# Side-chain changes at a nanobody interface with a T9SS sorting domain protein

The target was the T9SS type A sorting domain-containing protein from *Chryseobacterium arthrosphaerae*.

Target sequence: MTERLALVLNNKIKVFASVAGTFGNAILPVAAGTPGRPVSIAHFHGTSDSTIGYSNNNFGNSVDQMISYWKNNNSSNNTPVHTLLPDTANDGFTVDHYRYTSPSNNSVIELYKVNNANHVWLTSQNDISYTQKIWEFFTQNSSNLSVSDVLVKDKGFSVYPVPAKDFITLSFPKNYSSIDLAIYDLTGKLVLSERIQLKNNADYSIDLKSAGLSKGTYLLSVKNDHNPEPVTKKIIIN

Starting nanobody, numbered sequentially along the chain: EVQLVESGGGVVQPGGSLRLSCVASRIDYRIYAAAWYRQTPGNQRDWLATIIGLTVTFYADSVKGRFTVSRDNAKNTVYLQMNSLRPEDTALYYCRDEIDDYWGQGTLVTVSS

Modelled complex:
């Protein structure tokens, strides 16, 4: 596989990576999604690539044209931070790294220009590993989300505080209308069961004393009317 | 730092059975609630079954009556017993820890004659 595109979506920034890939006019709008939305991208390309040429090719834009497109889309600084990476391997390659940031958003554009390389995937035997750099890039740029985006990733609901003392609050997406709530101990014994009508409310609070819940760790499970899959979360009562 | 490890996948004929297993990579991590999913080549990951504790189970309609999720507390292992397998059950099967949202790499099940 000579071309790889990975896309991570959130409410604010798309993040993806490209190895020896190029964009035609039809692909750029799809990859960007909403026009003007910032996109973080890492691109890796050999300067001697005879399959998809760095400066000229029959399949789409040059690397420089692609970088210029993303710089404009992201409102990036004109001048990148440029580093010649350490040449630690006897592979005949050198790597120039370019990093563009934006003064107005958290997007990052990185180019790994691999001098003298053809259409190849660099590994741990080279100066860089593409797989490792892609992983680092996703980790670094996915973690640029706000602290409020650290809530549980299930797309269901949030529960807080954890641990709790007197009450817990469940926070739901606005499109929920009714739910079935259950609390189990760690063996699966039912401790609380309620059917709740949310209507236009996004939050529901449980008074732990009134519910008769003692100190310990519990499993809170929620089902809505439209999804037979329960969403289960840990709660801790102090 | 915890990964789930699925096993028991393979090739089976229609009408056959398989049992999948799921364990944690660390022996000190206990699984208290888990779910099984499958993913077909169309990239849709489908929920199949959930177990909470030892006895509380939920099933998707597509597998109810054919699949059984269970948990062995002593072995800290989650099972999916799959019976009466059909060609449409061919997928990559994943185990998920419901508490801390750990996943496995999946085990491939192929149902073909």
């Amino acid at each position: 596989m000579t071309e790889r595109l990975a896309l991570v979506l959130n409410n604010k920034i798309k993040v993806f990576a490209s190895v020896a890939g190029t964009f035609g006019n039809a692909i750029l709008p799809v990859a960007a999604g909403t026009p003007g939305r910032p996109v973080s991208i890492a691109h890796f390309h050999g300067t001697s690539d005879s399959t998809i040429g760095y400066s000229n090719n029959n399949f789409g834009n040059s690397v420089d044209q692609m970088i210029s497109y993303w710089k404009n889309n992201n409102s990036s600084n004109n001048t990148p931070v440029h580093t010649l990476l350490p040449d630690t391997a006897n592979d005949g390659f050198t790597v120039d790294h370019y990093r563009y940031t934006s003064p107005s958003n958290n997007s990052v554009i990185e180019l790994y220009k691999v001098n003298n390389a053809n259409h190849v995937w660099l590994t741990s035997q080279n100066d860089i590993s593409y797989t490792q750099k892609i992983w680092e890039f996703f980790t670094q740029n996915s973690s640029n989300l706000s602290v409020s985006d650290v809530l549980v990733k299930d797309k269901g609901f949030s529960v807080y505080p954890v641990p709790a003392k007197d009450f817990i609050t469940l926070s739901f997406p606005k499109n929920y209308s009714s739910i079935d709530l259950a609390i189990y101990d760690l063996t699966g014994k039912l401790v609380l069961s309620e059917r709740i009508q949310l209507k236009n409310n996004a939050d529901y609070s449980i008074d732990l004393k009134s519910a008769g819940l003692s100190k310990g760790t519990y499993l809170l499970s929620v089902k809505n009317d439209h999804n037979p899959e329960p969403v289960t979360k840990k709660i801790i009562i102090n | 730092e915890v990964q789930l490890v699925e096993s028991g996948g393979g090739v089976v004929q229609p009408g056959g059975s398989l049992r999948l297993s799921c364990v944690a990579s660390r022996i000190d991590y206990r699984i208290y609630a888990a779910a099984w999913y499958r993913q077909t080549p169309g990239n849709q990951r489908d929920w199949l079954a959930t177990i909470i504790g030892l006895t509380v189970t939920f099933y998707a309609d597509s597998v109810k009556g054919r699949f059984t999720v269970s948990r062995d507390n002593a072995k800290n292992t989650v099972y999916l017993q799959m019976n009466s397998l059909r060609p449409e059950d061919t997928a990559l099967y994943y185990c998920r820890d419901e508490i801390d949202d750990y996943w496995g790499q999946g085990t491939l099940v192929t149902v073909s004659s």

All structures and binding effects described here were computed, not measured.

## CDR2 and the target loops

The first candidate carried T50D in CDR2 and was predicted to bind far worse than the starting design, which remained the reference. T50 had rested against target P230, whereas the variant could not be placed reliably on the target. A charged carboxylate was probably a poor neighbor for the nonpolar proline ring.

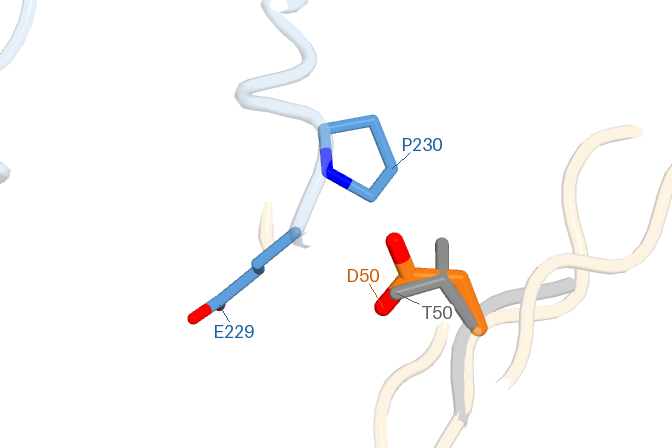
T50D is overlaid on the reference pose near target E229 and P230, with the old side chain gray, the new one orange and target residues blue. Dashes in these pictures mark polar contacts in a single prediction; the text goes by what most predictions agree on, which may be fewer bonds.

F58L, also in CDR2, was computed to be strongly unfavorable. F58 had lain against target K223 and P230, and with leucine no dependable binding arrangement emerged. Both side chains are hydrophobic, which suggested that the flat shape of the ring mattered.

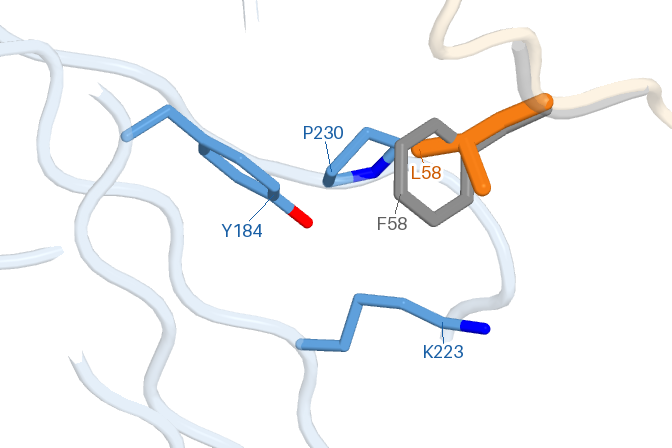
F58L is overlaid on the reference pose beside target Y184, K223 and P230.

With G53A and L54H together in CDR2, computed binding went up, and this candidate became the reference. A53 kept glycine's glancing contacts with target L186, T187, G188 and L219 and added one with D185. Where L54 had made a backbone-to-backbone hydrogen bond with target T187, H54 both bonded to that backbone and leaned against the residue. The binder also shifted, bringing its A33 onto target T232. Neither change could be credited alone.

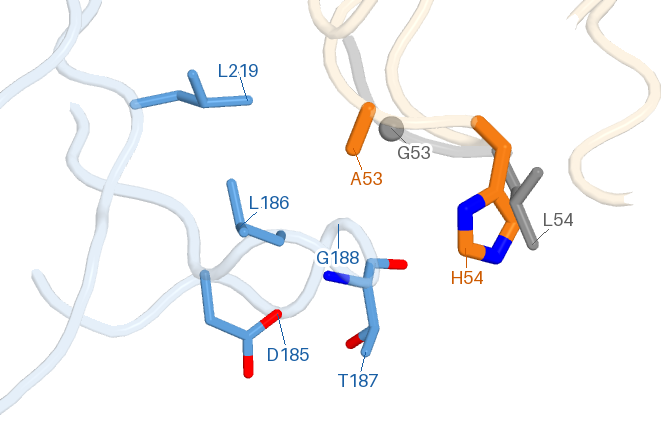
G53A and L54H are shown with target D185, L186, T187, G188 and L219.

## CDR3 and the target strand at T232

The CDR3 change E98T was predicted to improve binding and was carried forward. E98 had sat near target E229, pairing two negative charges. In the adjusted pose, T98 hydrogen-bonded to target T232 through both backbone and side chain, and binder R96 formed a salt bridge with target E229. Replacing repulsion with attraction at that glutamate was a plausible source of the gain.

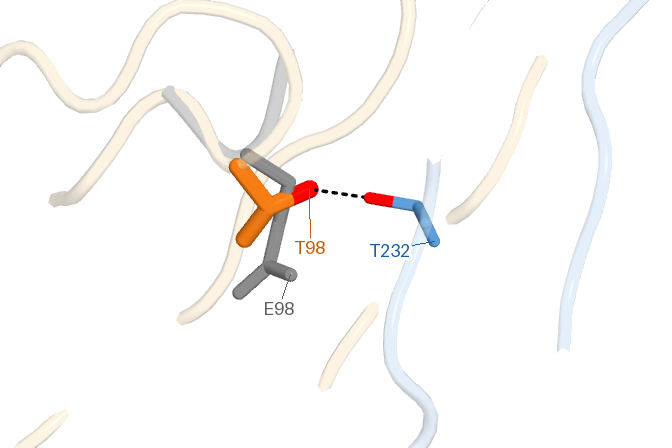
E98T is shown beside target T232, with the earlier binder overlaid on the new pose.

## The CDR2 surface and neighboring CDR1

A candidate with T55E in CDR2 scored below the new reference. T55 had only grazed target T187 and G188, and the glutamate found no lasting partner. The binder moved and lost a hydrogen bond between its T98 and target T232, so the cost may have been indirect.

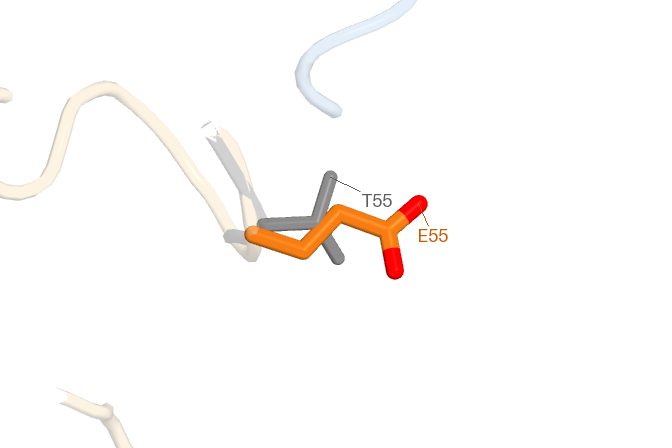
T55E is shown with the earlier binder overlaid on the new pose and no target residue near enough to draw.

Pairing T50I with I52H in CDR2 sent computed binding down sharply. T50 had contacted target P230, and I52 had sat against target Y184, L219 and T232, but the variant yielded no trustworthy complex. A polar imidazole may have suited that largely hydrophobic patch poorly, although the larger side chain at position 50 could also have been responsible.

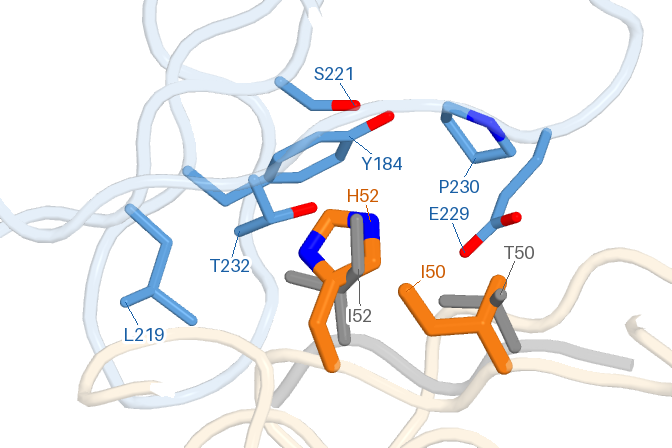
T50I and I52H are shown with target Y184, L219, S221, E229, P230 and T232.

The candidate combining A53G and F58H in CDR2 was expected to be a weaker binder than the reference. Glycine gave up the faint contact with target D185, while H58 kept target P230 but no longer reached K223. Binder H54 gained a backbone-to-backbone hydrogen bond with target T187 as the pose moved, evidently without compensating. The loss could not be assigned to either change.

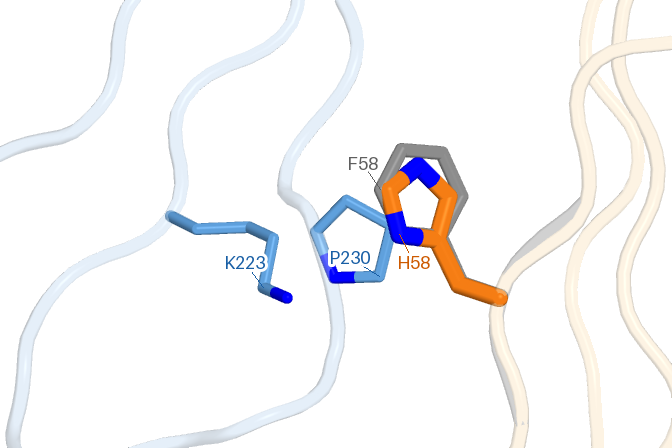
F58H is shown with target K223 and P230, with the earlier binder overlaid on the new pose.

Y32D in CDR1, together with H54L and F58H in CDR2, was computed to be favorable, and all three entered the reference. Y32 had lain against target L186 and L219; D32 kept L219 and formed a salt bridge with target K234. L54 retained the contact with target T187, and H58 this time met both target K223 and P230, as phenylalanine had. In the shifted pose, binder A53 settled against target L186, while binder I52 left target Y184. The new charge pair offered one explanation, but no single change was isolated.

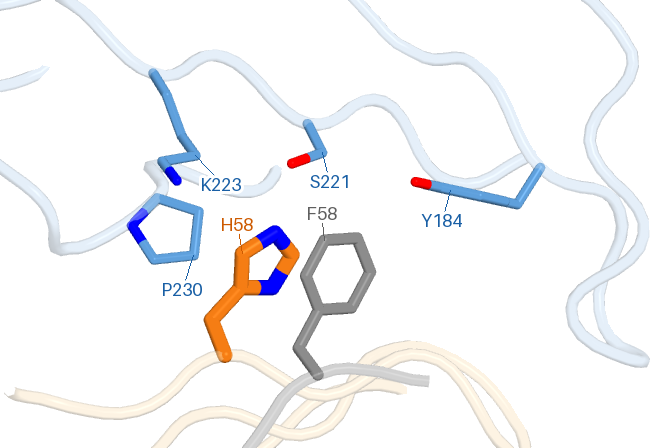
F58H is shown with target Y184, S221, K223 and P230.

## CDR1 and CDR3 along the target strands

I99Y in CDR3 was predicted to bind much worse. I99 had spanned target T232, K233 and K234, whereas tyrosine reached only the lysines. The binder moved, restoring its I52 contact with target Y184 but lifting its A33 off target T232. The bulky ring probably prevented a close fit along this strand.

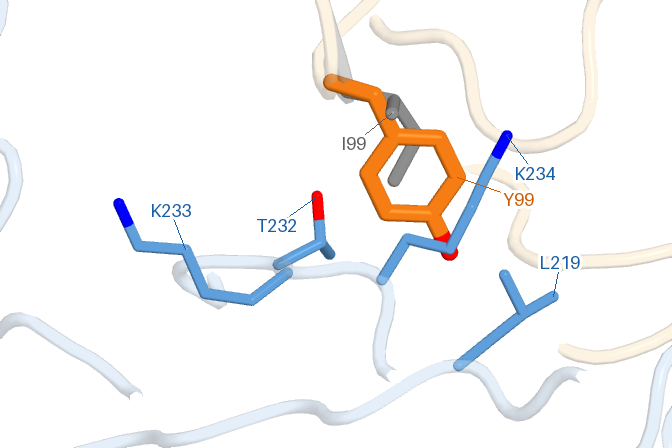
I99Y is shown with target L219, T232, K233 and K234, with the earlier binder overlaid on the new pose.

D32N in CDR1 left computed binding essentially unchanged, and the reference kept D32. The similarly sized but neutral asparagine preserved the contact with target L219 and lost the salt bridge to target K234. That bridge therefore appeared to contribute little, perhaps because its attraction was offset by the cost of removing water from the charges.

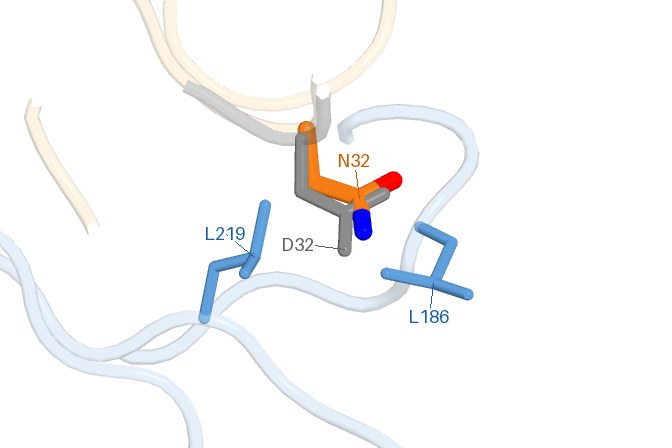
D32N is shown with target L186 and L219, with the earlier binder overlaid on the new pose.

A candidate carrying A33N in CDR1 and T98V in CDR3 scored far below the reference. A33 had fitted against target T232, but asparagine merely brushed target L219. Valine, which lacks threonine's hydroxyl, retained neither hydrogen bond to target T232. As the pose changed, binder D32 and I52 both left target L219, and the salt bridge to target K234 broke. Crowding at position 33 or lost polarity at 98 could have driven the disruption.

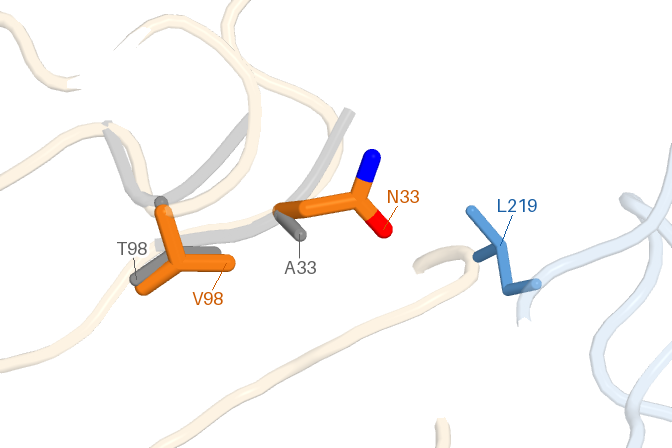
A33N and T98V are shown with target L219, with the earlier binder overlaid on the new pose.

## CDR2 beside target Y184 to G188

V56W in CDR2 was computed to be highly unfavorable. Valine had nestled against target Y184 and G188, and tryptophan kept only Y184. Binder I52 regained target Y184 in the altered pose, but binder A53 came away from target L186. The indole seemed too large to let CDR2 lie close to the target loop.

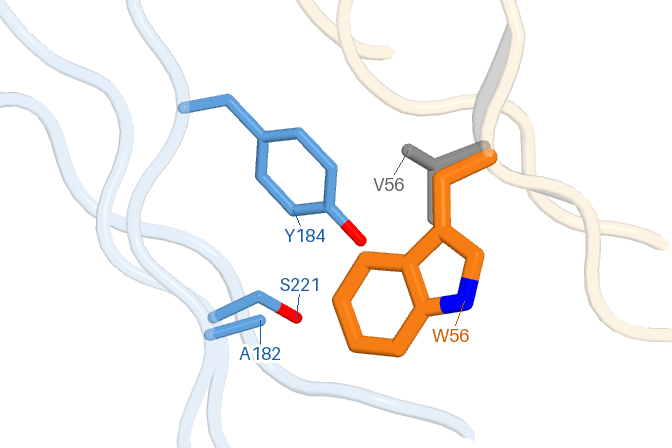
V56W is shown with target A182, Y184 and S221, with the earlier binder overlaid on the new pose.

With A53L and T55P in CDR2, computed binding fell steeply. L53 extended alanine's contact with target L186 to G188 and L219, while P55 only skimmed target G188 and no longer approached T187. Meanwhile, binder D32 lost target L219 and K234, and binder A33 lost target T232. Leucine's bulk or proline's backbone constraint may have displaced CDR1, outweighing the added local contact.

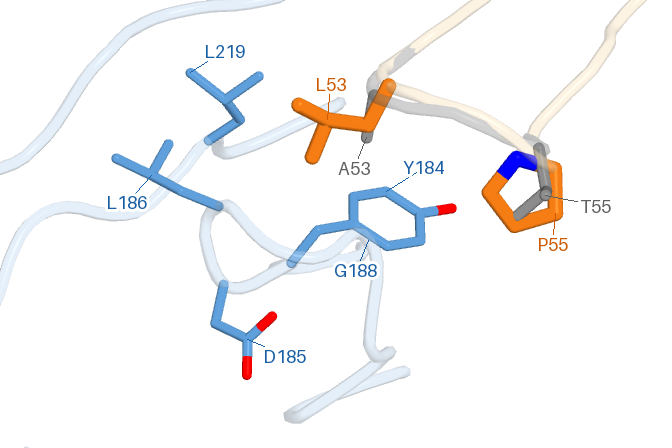
A53L and T55P are shown with target Y184, D185, L186, G188 and L219, with the earlier binder overlaid on the new pose.

## The CDR2 and CDR3 sides of the interface

L54W in CDR2 with I99Q in CDR3 gave a candidate expected to be a much weaker binder. Tryptophan met target T187 just as leucine had. Glutamine exchanged isoleucine's close fit along target T232 to K234 for marginal contacts with L219, T232 and K234. The shifted binder regained target Y184 through I52 but lost its D32 salt bridge. Alongside I99Y, this suggested a preference for an aliphatic side chain at 99, though L54W may have contributed.

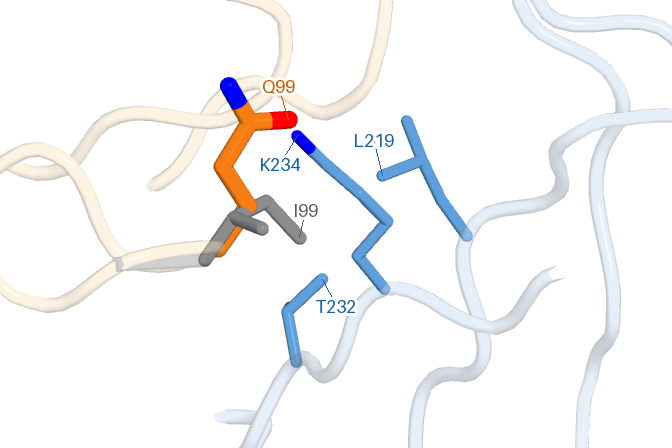
I99Q is shown with target L219, T232 and K234, with the earlier binder overlaid on the new pose.

T98S in CDR3 scored about level with the reference and was not adopted. The pose moved, and serine made only slight contact with target T232, without threonine's hydrogen bonds. The earlier benefit of E98T therefore probably owed more to removing the negative charge than to forming those bonds.

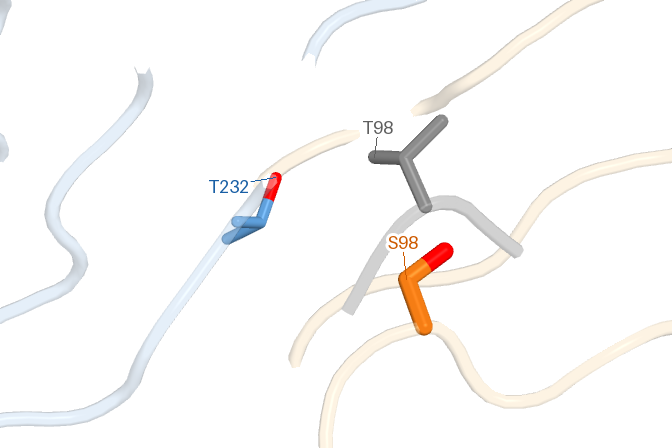
T98S is shown beside target T232.

The combination of L54F and V56A in CDR2 with D101F in CDR3 was predicted to bind far worse. F54 stayed on target T187, while A56 kept target Y184 but lost G188. D101 had lacked a stable partner, and F101 scarcely reached target D154. In the new pose, binder I52 contacted target Y184 and binder T55 hydrogen-bonded to the backbone of target G188. However, binder A53 left target L186 and binder R96 lost its salt bridge with target E229. These losses may have dominated, but could not be traced to one change.

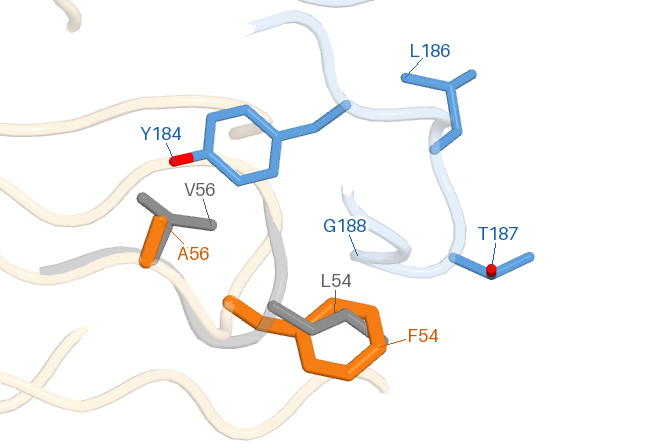
L54F and V56A are shown with target Y184, L186, T187 and G188, with the earlier binder overlaid on the new pose.

## The interface as a whole

The best design carried Y32D, G53A, F58H and E98T, with position 54 returned to leucine. It was predicted to bind far better than the starting nanobody, although confidence in its modelled interface was only moderate.

Final sequence: EVQLVESGGGVVQPGGSLRLSCVASRIDYRIDAAAWYRQTPGNQRDWLATIIALTVTHYADSVKGRFTVSRDNAKNTVYLQMNSLRPEDTALYYCRDTIDDYWGQGTLVTVSS

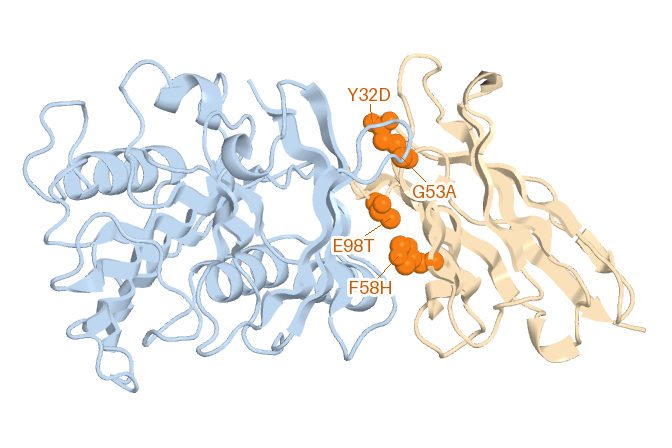
The final complex is shown with the target pale blue, the binder pale orange and side chains that differ from the start as orange spheres.

The predictions favored compact, mostly nonpolar binder side chains across the interface: A33 on target T232, T50 on target P230, I52 on target L219 and T232, A53 on target L186, V56 on target Y184 and G188, and I99 along target T232 to K234. A flat ring, histidine or phenylalanine, appeared to suit binder position 58 beside target K223 and P230. Binder Y37, W47 and R96 engaged the target loop around E229 but were never varied.

At binder position 98, the predictions favored a small, uncharged threonine or serine over an acid near target E229, and at 32 aspartate and asparagine served about equally. They disfavored aspartate at 50, glutamate at 55, leucine at 58, and large aromatics at 56 or 99. Less certainly, because the changes came in combination, they also argued against enlarging 33 or 53 and against polar residues at 52 or 99.